The target is a homing endonuclease LAGLIDADG domain-containing protein from Mycobacteriaceae.

Target sequence: MPLPQHGPGRKHSRTIALGPWRQDLVDQATEDFLRGLIHSDGCRVIANDRGVASIRYHFTNRSEDILGLFTDALDNLDIPWTRSTKYVVSIYRKAATARLDEFIGPKR

Starting nanobody, numbered sequentially along the chain: QLQLVESGGGLVQAGGSMRLSCAASGSIAFYLMGWHRQAPGKQRELVAAILLSRKIYDDSVKGRFTISRDNTKNTVYLQMNSLKVEDTAVYYCARYGKKRGERDYWGQGTQVTVSS

All structures and binding outcomes described here are computed predictions, not measurements.

The first design carries L51I/R54N/K98H, and its predicted affinity is about the same as that of the start. The substitutions reshape a hydrophobic side chain in CDR2 and remove positive charge from CDR2 and CDR3. Neither nanobody can be placed on the target with confidence, so there are no contacts to compare. The starting sequence remains the template, the best design so far and the one on which the next is built.

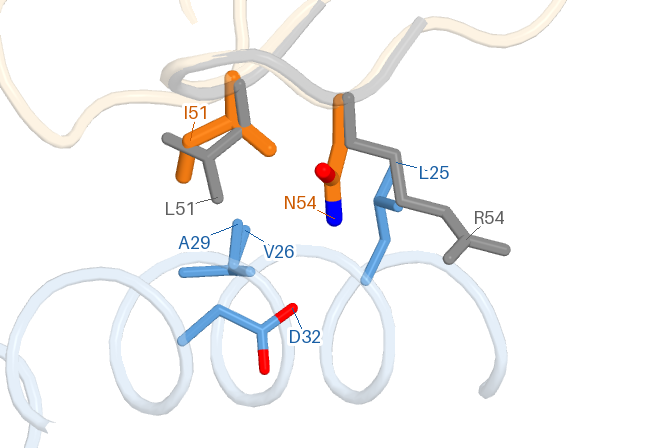
R54N and L51I in superimposed designs near target L25, V26, A29 and D32, with old side chains in gray, new ones in orange and target residues in blue. Dashes in these pictures mark polar contacts in a single prediction; the text counts only contacts that most of the models share.

L51F/I56T/K99R is predicted to be advantageous. The nanobody now takes up a defined position. In CDR2, F51 rests against the target's helical residues L25, V26 and A29, and T56 meets target W21, while R99 in CDR3 just grazes target D75. An aromatic ring plausibly covers that hydrophobic patch better than leucine, although the three substitutions arrive together and their effects cannot be separated. This design becomes the template.

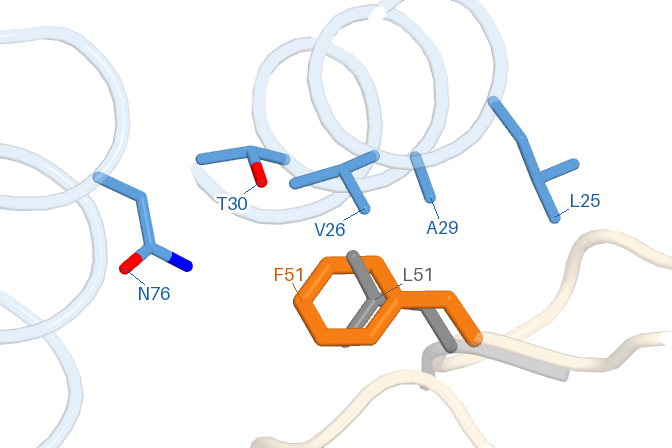
L51F beside target L25, V26, A29, T30 and N76.

With F51Y/R103Y, predicted affinity hardly moves. Y51 covers the same patch as phenylalanine and adds a hydrogen bond to target N76. In CDR3, R103 has no steady partner, whereas Y103 lies against target K11, S13 and R14, and the nanobody shifts on the target. The added contacts bring no net benefit, so neither substitution is kept.

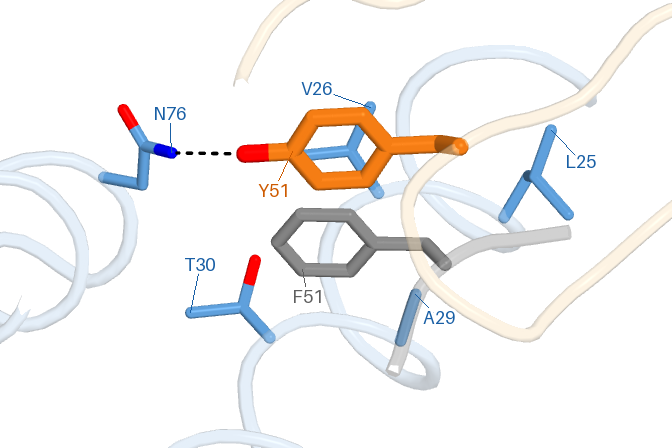
F51Y with target L25, V26, A29, T30 and N76.

The single substitution L52G is predicted to be damaging. In the template, this CDR2 leucine sits against target A29 and F33, and with glycine there is no longer a reliable model of the complex. Removing the side chain probably costs useful hydrophobic contact, and glycine may also loosen the loop.

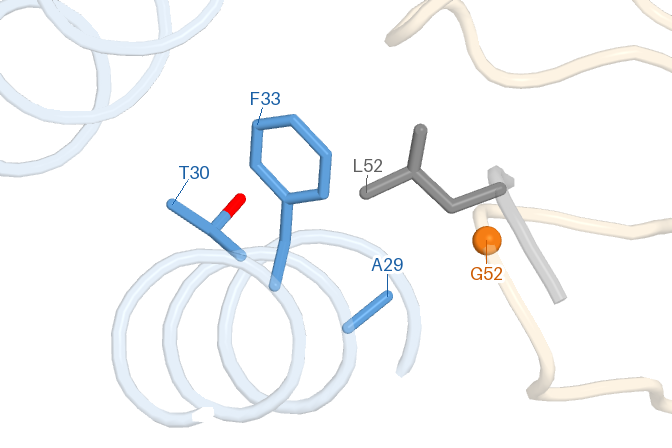
L52G next to target A29, T30 and F33.

Predicted affinity is also lower for R54H. The template's CDR2 arginine lies along target L25, Q28 and A29, hydrogen bonds to Q28 and forms a salt bridge with target D32. Histidine is shorter and mostly uncharged, so it is unlikely to reach or complement that aspartate as well. This may be why the variant finds no settled position.

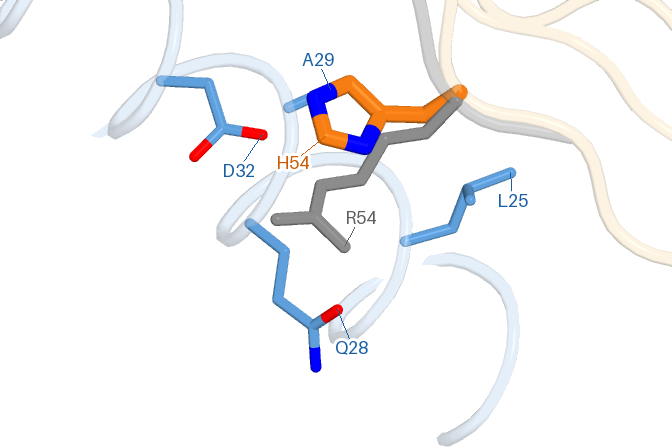
R54H in superimposed designs, with target L25, Q28, A29 and D32.

L52V/Y96V is predicted to be damaging. It shortens both the leucine that meets target A29 and F33 and the CDR3 tyrosine that leans on target R22, and the nanobody's placement becomes uncertain. Valine is hydrophobic but may lack the reach for either site. The loss could come from one substitution or from both.

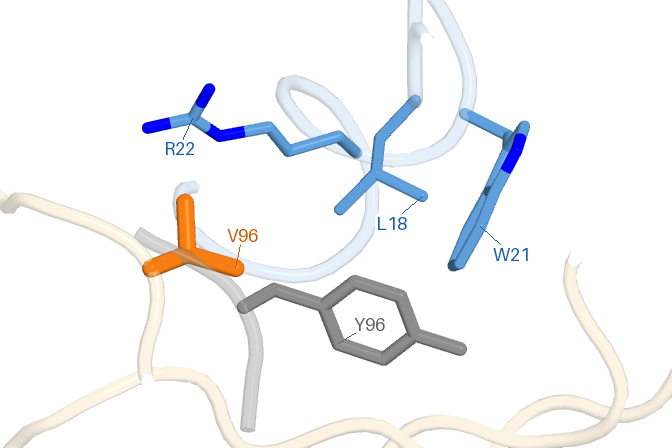
Y96V near target L18, W21 and R22.

Y96K, tried alone, lowers predicted affinity. Where tyrosine offers target R22 a neutral surface to lie against, lysine would bring a positive charge close to a positive side chain. Repulsion is a reasonable explanation, though the variant's complex is too uncertain to show it. The template keeps Y96.

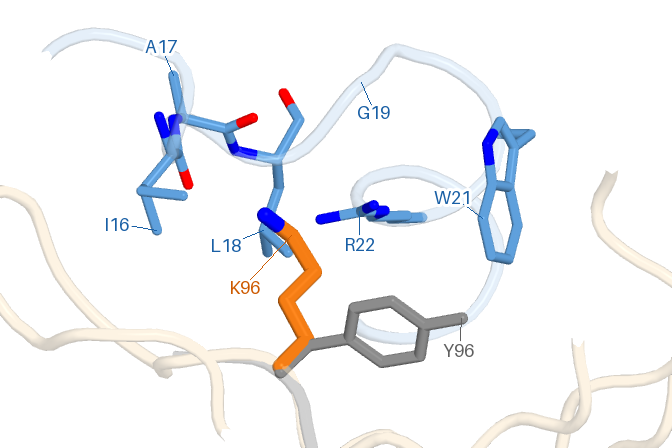
Y96K in superimposed designs, with target I16, A17, L18, G19, W21 and R22.

The combination F30R/A49L/L52W is predicted to be damaging. All three original residues make nonpolar contacts: F30 in CDR1 with target F33, L69, D72 and A73, A49 in CDR2 with target W21, and L52 with target A29 and F33. The variant has no well-defined binding mode and is set aside. A charge at position 30 or extra bulk at 49 or 52 could each spoil the fit.

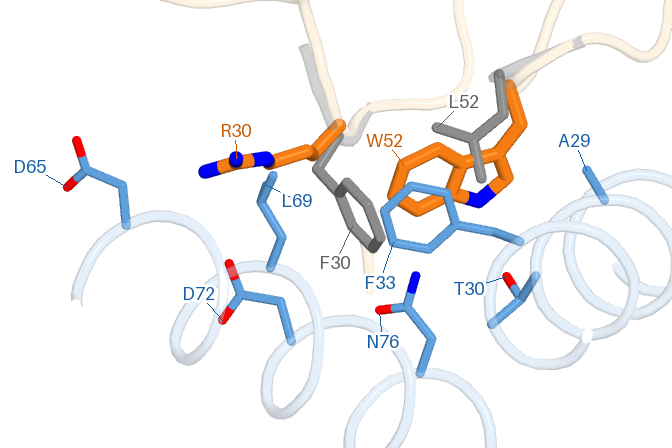
F30R and L52W in superimposed designs, with target A29, T30, F33, D65, L69, D72 and N76.

With Y31S, predicted affinity is far higher. Neither tyrosine nor serine at this CDR1 position makes steady contact with the target, but the nanobody shifts. Its S53 gains a hydrogen bond to target D32, and its R99 gains a salt bridge with target D72 and a hydrogen bond to that residue's backbone. In exchange, F30 leaves target D72 and A73, and T56 leaves target W21. The benefit seems indirect: a smaller side chain may let the loops settle where their polar groups find better partners. Y31S is carried into the template.

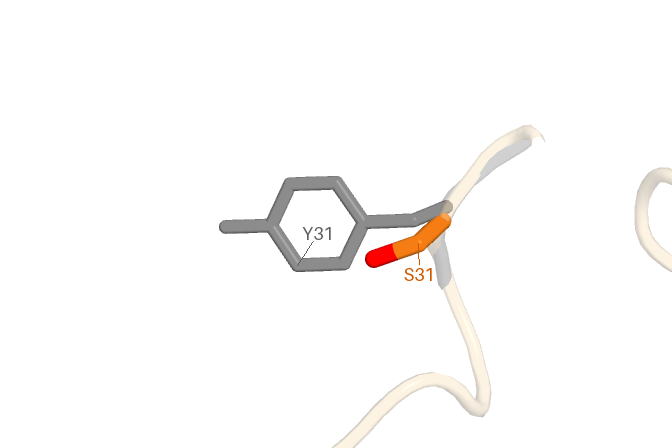
Y31S in superimposed designs, with no target residue close enough to be drawn.

K55T/Y96L/R99K is predicted to be tolerated. Position 55 in CDR2 only brushes target L25, before and after. L96 preserves the tyrosine's contact with target W21 and R22, suggesting that a sizeable uncharged side chain can serve here without a ring. K99 still touches target N76 but lacks the arginine's hydrogen bonds and salt bridge. Elsewhere, T56 regains target W21 and R100 leaves target A17. The contacts do not make clear why the polar losses cost so little, and the template stays as it is.

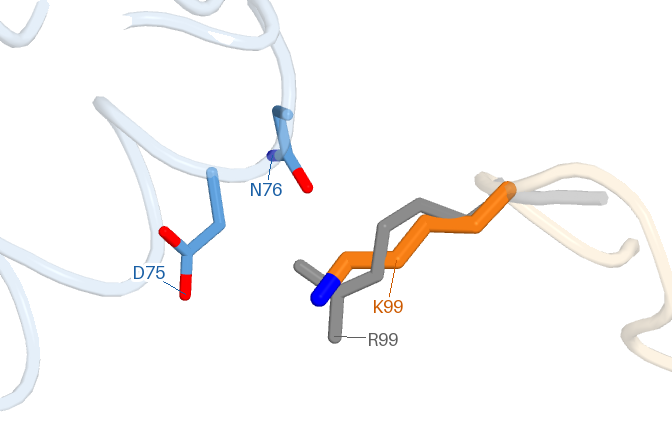
R99K in superimposed designs, beside target D75 and N76.

Predicted affinity falls with F51L/R99K. L51 reaches target L25, V26 and A29 as phenylalanine does, but with a smaller surface. K99 gives up the bonds to target D72 and N76 and only skims L18, D75 and N76, while the nanobody's S53 loses its hydrogen bond to target D32. Since R99K is tolerated in the previous design, suspicion falls on the missing ring or on the pairing of the two substitutions.

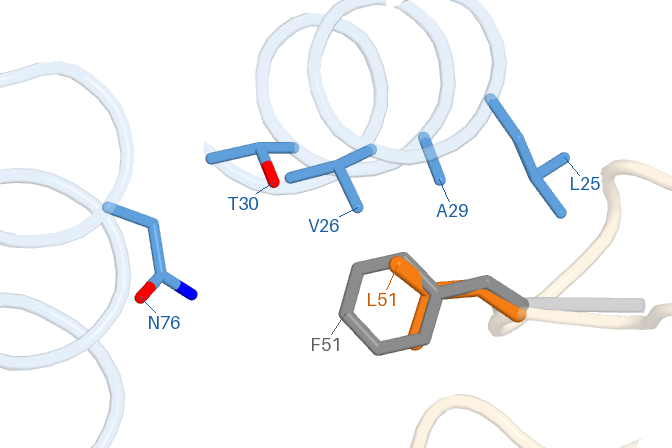
F51L among target L25, V26, A29, T30 and N76.

R100A leaves predicted affinity essentially unchanged. The CDR3 arginine rests on target A17, whereas alanine makes only glancing contact with target I16 and L18. The neighboring R99 also stops lying against target D75 and N76. The long side chain at 100 appears to contribute little overall, but removing it gains nothing, so the template retains it.

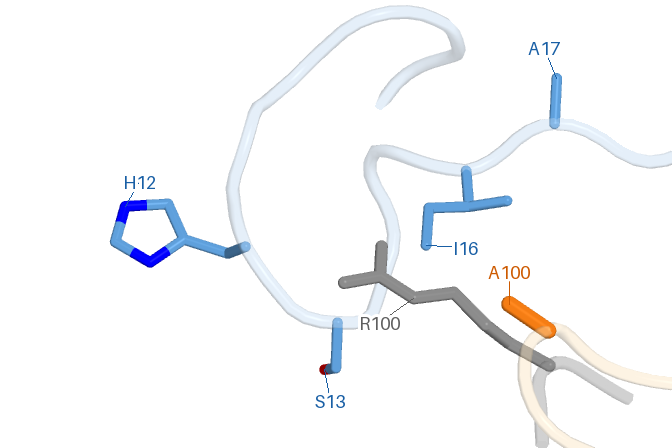
R100A near target H12, S13, I16 and A17.

L32R/I50L/R54K is predicted to be severely damaging, and no dependable complex emerges. In the template, L32 of CDR1 nestles against target R22 and L25, so an arginine there would crowd a positive charge and a hydrophobic side chain. K54 keeps its charge but may not reproduce the arginine's simultaneous hold on target Q28 and D32. I50 in CDR2 has only slight contact with target L25. The substitutions at 32 and 54 look the likelier causes, though neither is tested alone.

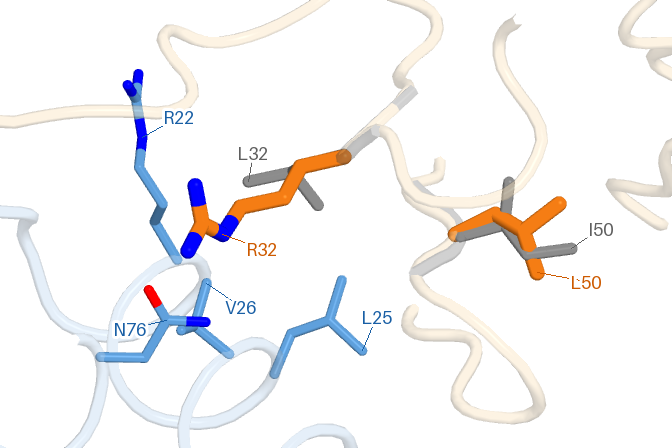
L32R and I50L in superimposed designs, with target R22, L25, V26 and N76.

For A49L/L52W/R54Q, predicted affinity is far lower. These CDR2 substitutions enlarge the side chains facing target W21, A29 and F33 and remove the charge that pairs with target D32. The nanobody again lacks a clear position. Both designs containing A49L/L52W fare poorly, which is consistent with limited room at these sites, but each also carries a third substitution that could do harm.

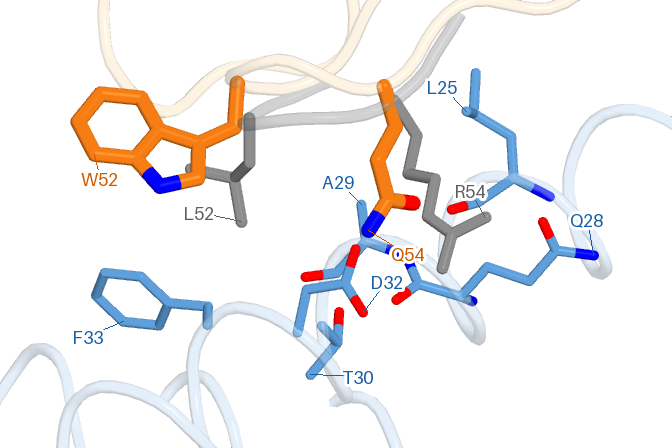
R54Q and L52W in superimposed designs, with target L25, Q28, A29, T30, D32 and F33.

In CDR3, K98W/R99K/D104K is predicted to be strongly damaging. W98 presses against target V26 and N76, which the lysine only grazes. K99 keeps a salt bridge with target D72 but loses the arginine's hydrogen bonds, and R100 slips off target A17. The starkest change is at 104, where a salt bridge with target R22 gives way to a positive charge close to that arginine. This reversal probably contributes, although the design does not isolate it.

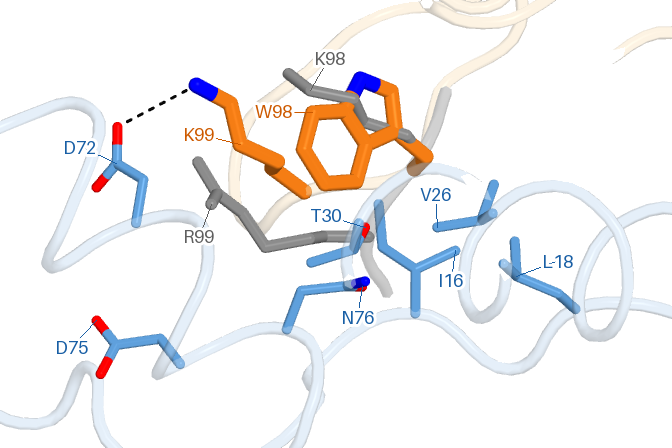
R99K and K98W with target I16, L18, V26, T30, D72, D75 and N76.

K98M is predicted to be tolerated. Methionine settles on target V26, replacing the lysine's light contacts with target L18, V26, D72 and N76. The nanobody's F30 picks up target D72 and A73 and its L32 picks up target W21, while R99 fits less closely against target N76. More nonpolar contact does not translate into an advantage here, and the substitution is not kept.

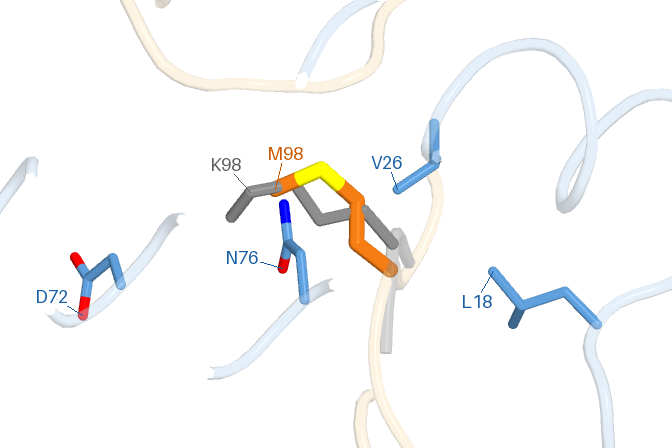
K98M beside target L18, V26, D72 and N76.

Predicted affinity is higher with F30Y/I50L, which becomes the template. Y30 lies against target F33 and L69 just as phenylalanine does, and L50, like isoleucine, scarcely reaches target L25. These contacts do not explain the gain, and it cannot be assigned to either substitution. The result does suggest that I50L is not the main problem in L32R/I50L/R54K.

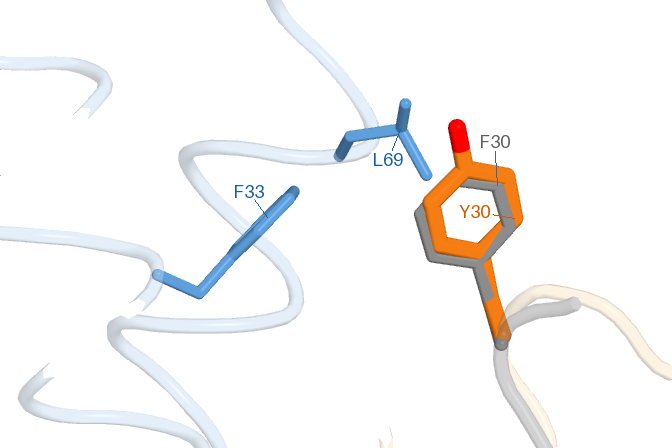
F30Y next to target F33 and L69.

The best design overall carries F30Y/Y31S/I50L/L51F/I56T/K99R. Its predicted affinity is far higher than that of the start, and its interface is modelled with confidence.

Final sequence: QLQLVESGGGLVQAGGSMRLSCAASGSIAYSLMGWHRQAPGKQRELVAALFLSRKTYDDSVKGRFTISRDNTKNTVYLQMNSLKVEDTAVYYCARYGKRRGERDYWGQGTQVTVSS

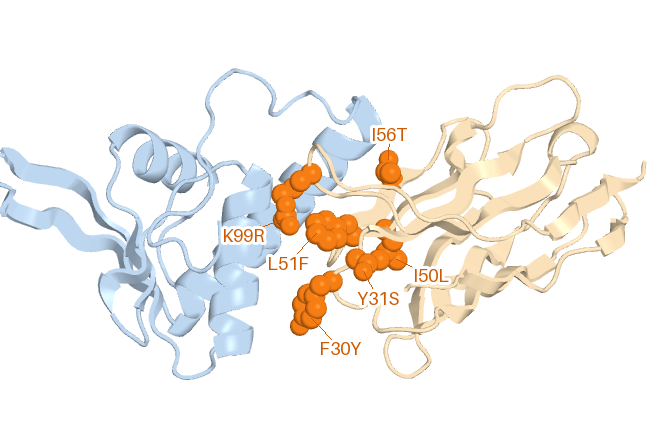
The whole final complex, with the target in pale blue, the nanobody in pale orange and the side chains that differ from the start as orange spheres.

The predictions favor a binder that covers the target's exposed helical surface with well-sized hydrophobic side chains. That means an aromatic ring at 51 over target L25, V26 and A29, leucine at 52 against target A29 and F33, and an aromatic residue at 30 against target F33 and L69. The nanobody's L32 meets target R22 and L25, while A49 and framework residue L46 meet target W21. Tyrosine or leucine at 96 suits target W21 and R22.

Around that core, the predictions favor complementary charges and hydrogen bonds. R54 engages target Q28 and D32, with S53 also bonding to D32, and D104 and the G97 backbone hold target R22. In the final model, K98 and R99 both pair with target D72, though these positions tolerate some change, as do 55 and 100. Serine is strongly preferred to tyrosine at 31, even without a steady contact of its own.

The substitutions to avoid are glycine at 52, histidine at 54 and lysine at 96. Combined substitutions also argue, less directly, against positive charge at 32 or 104 near target R22, arginine at 30, and added bulk at 49 and 52. Extra contacts, such as those from Y103 or M98, do not necessarily raise predicted affinity.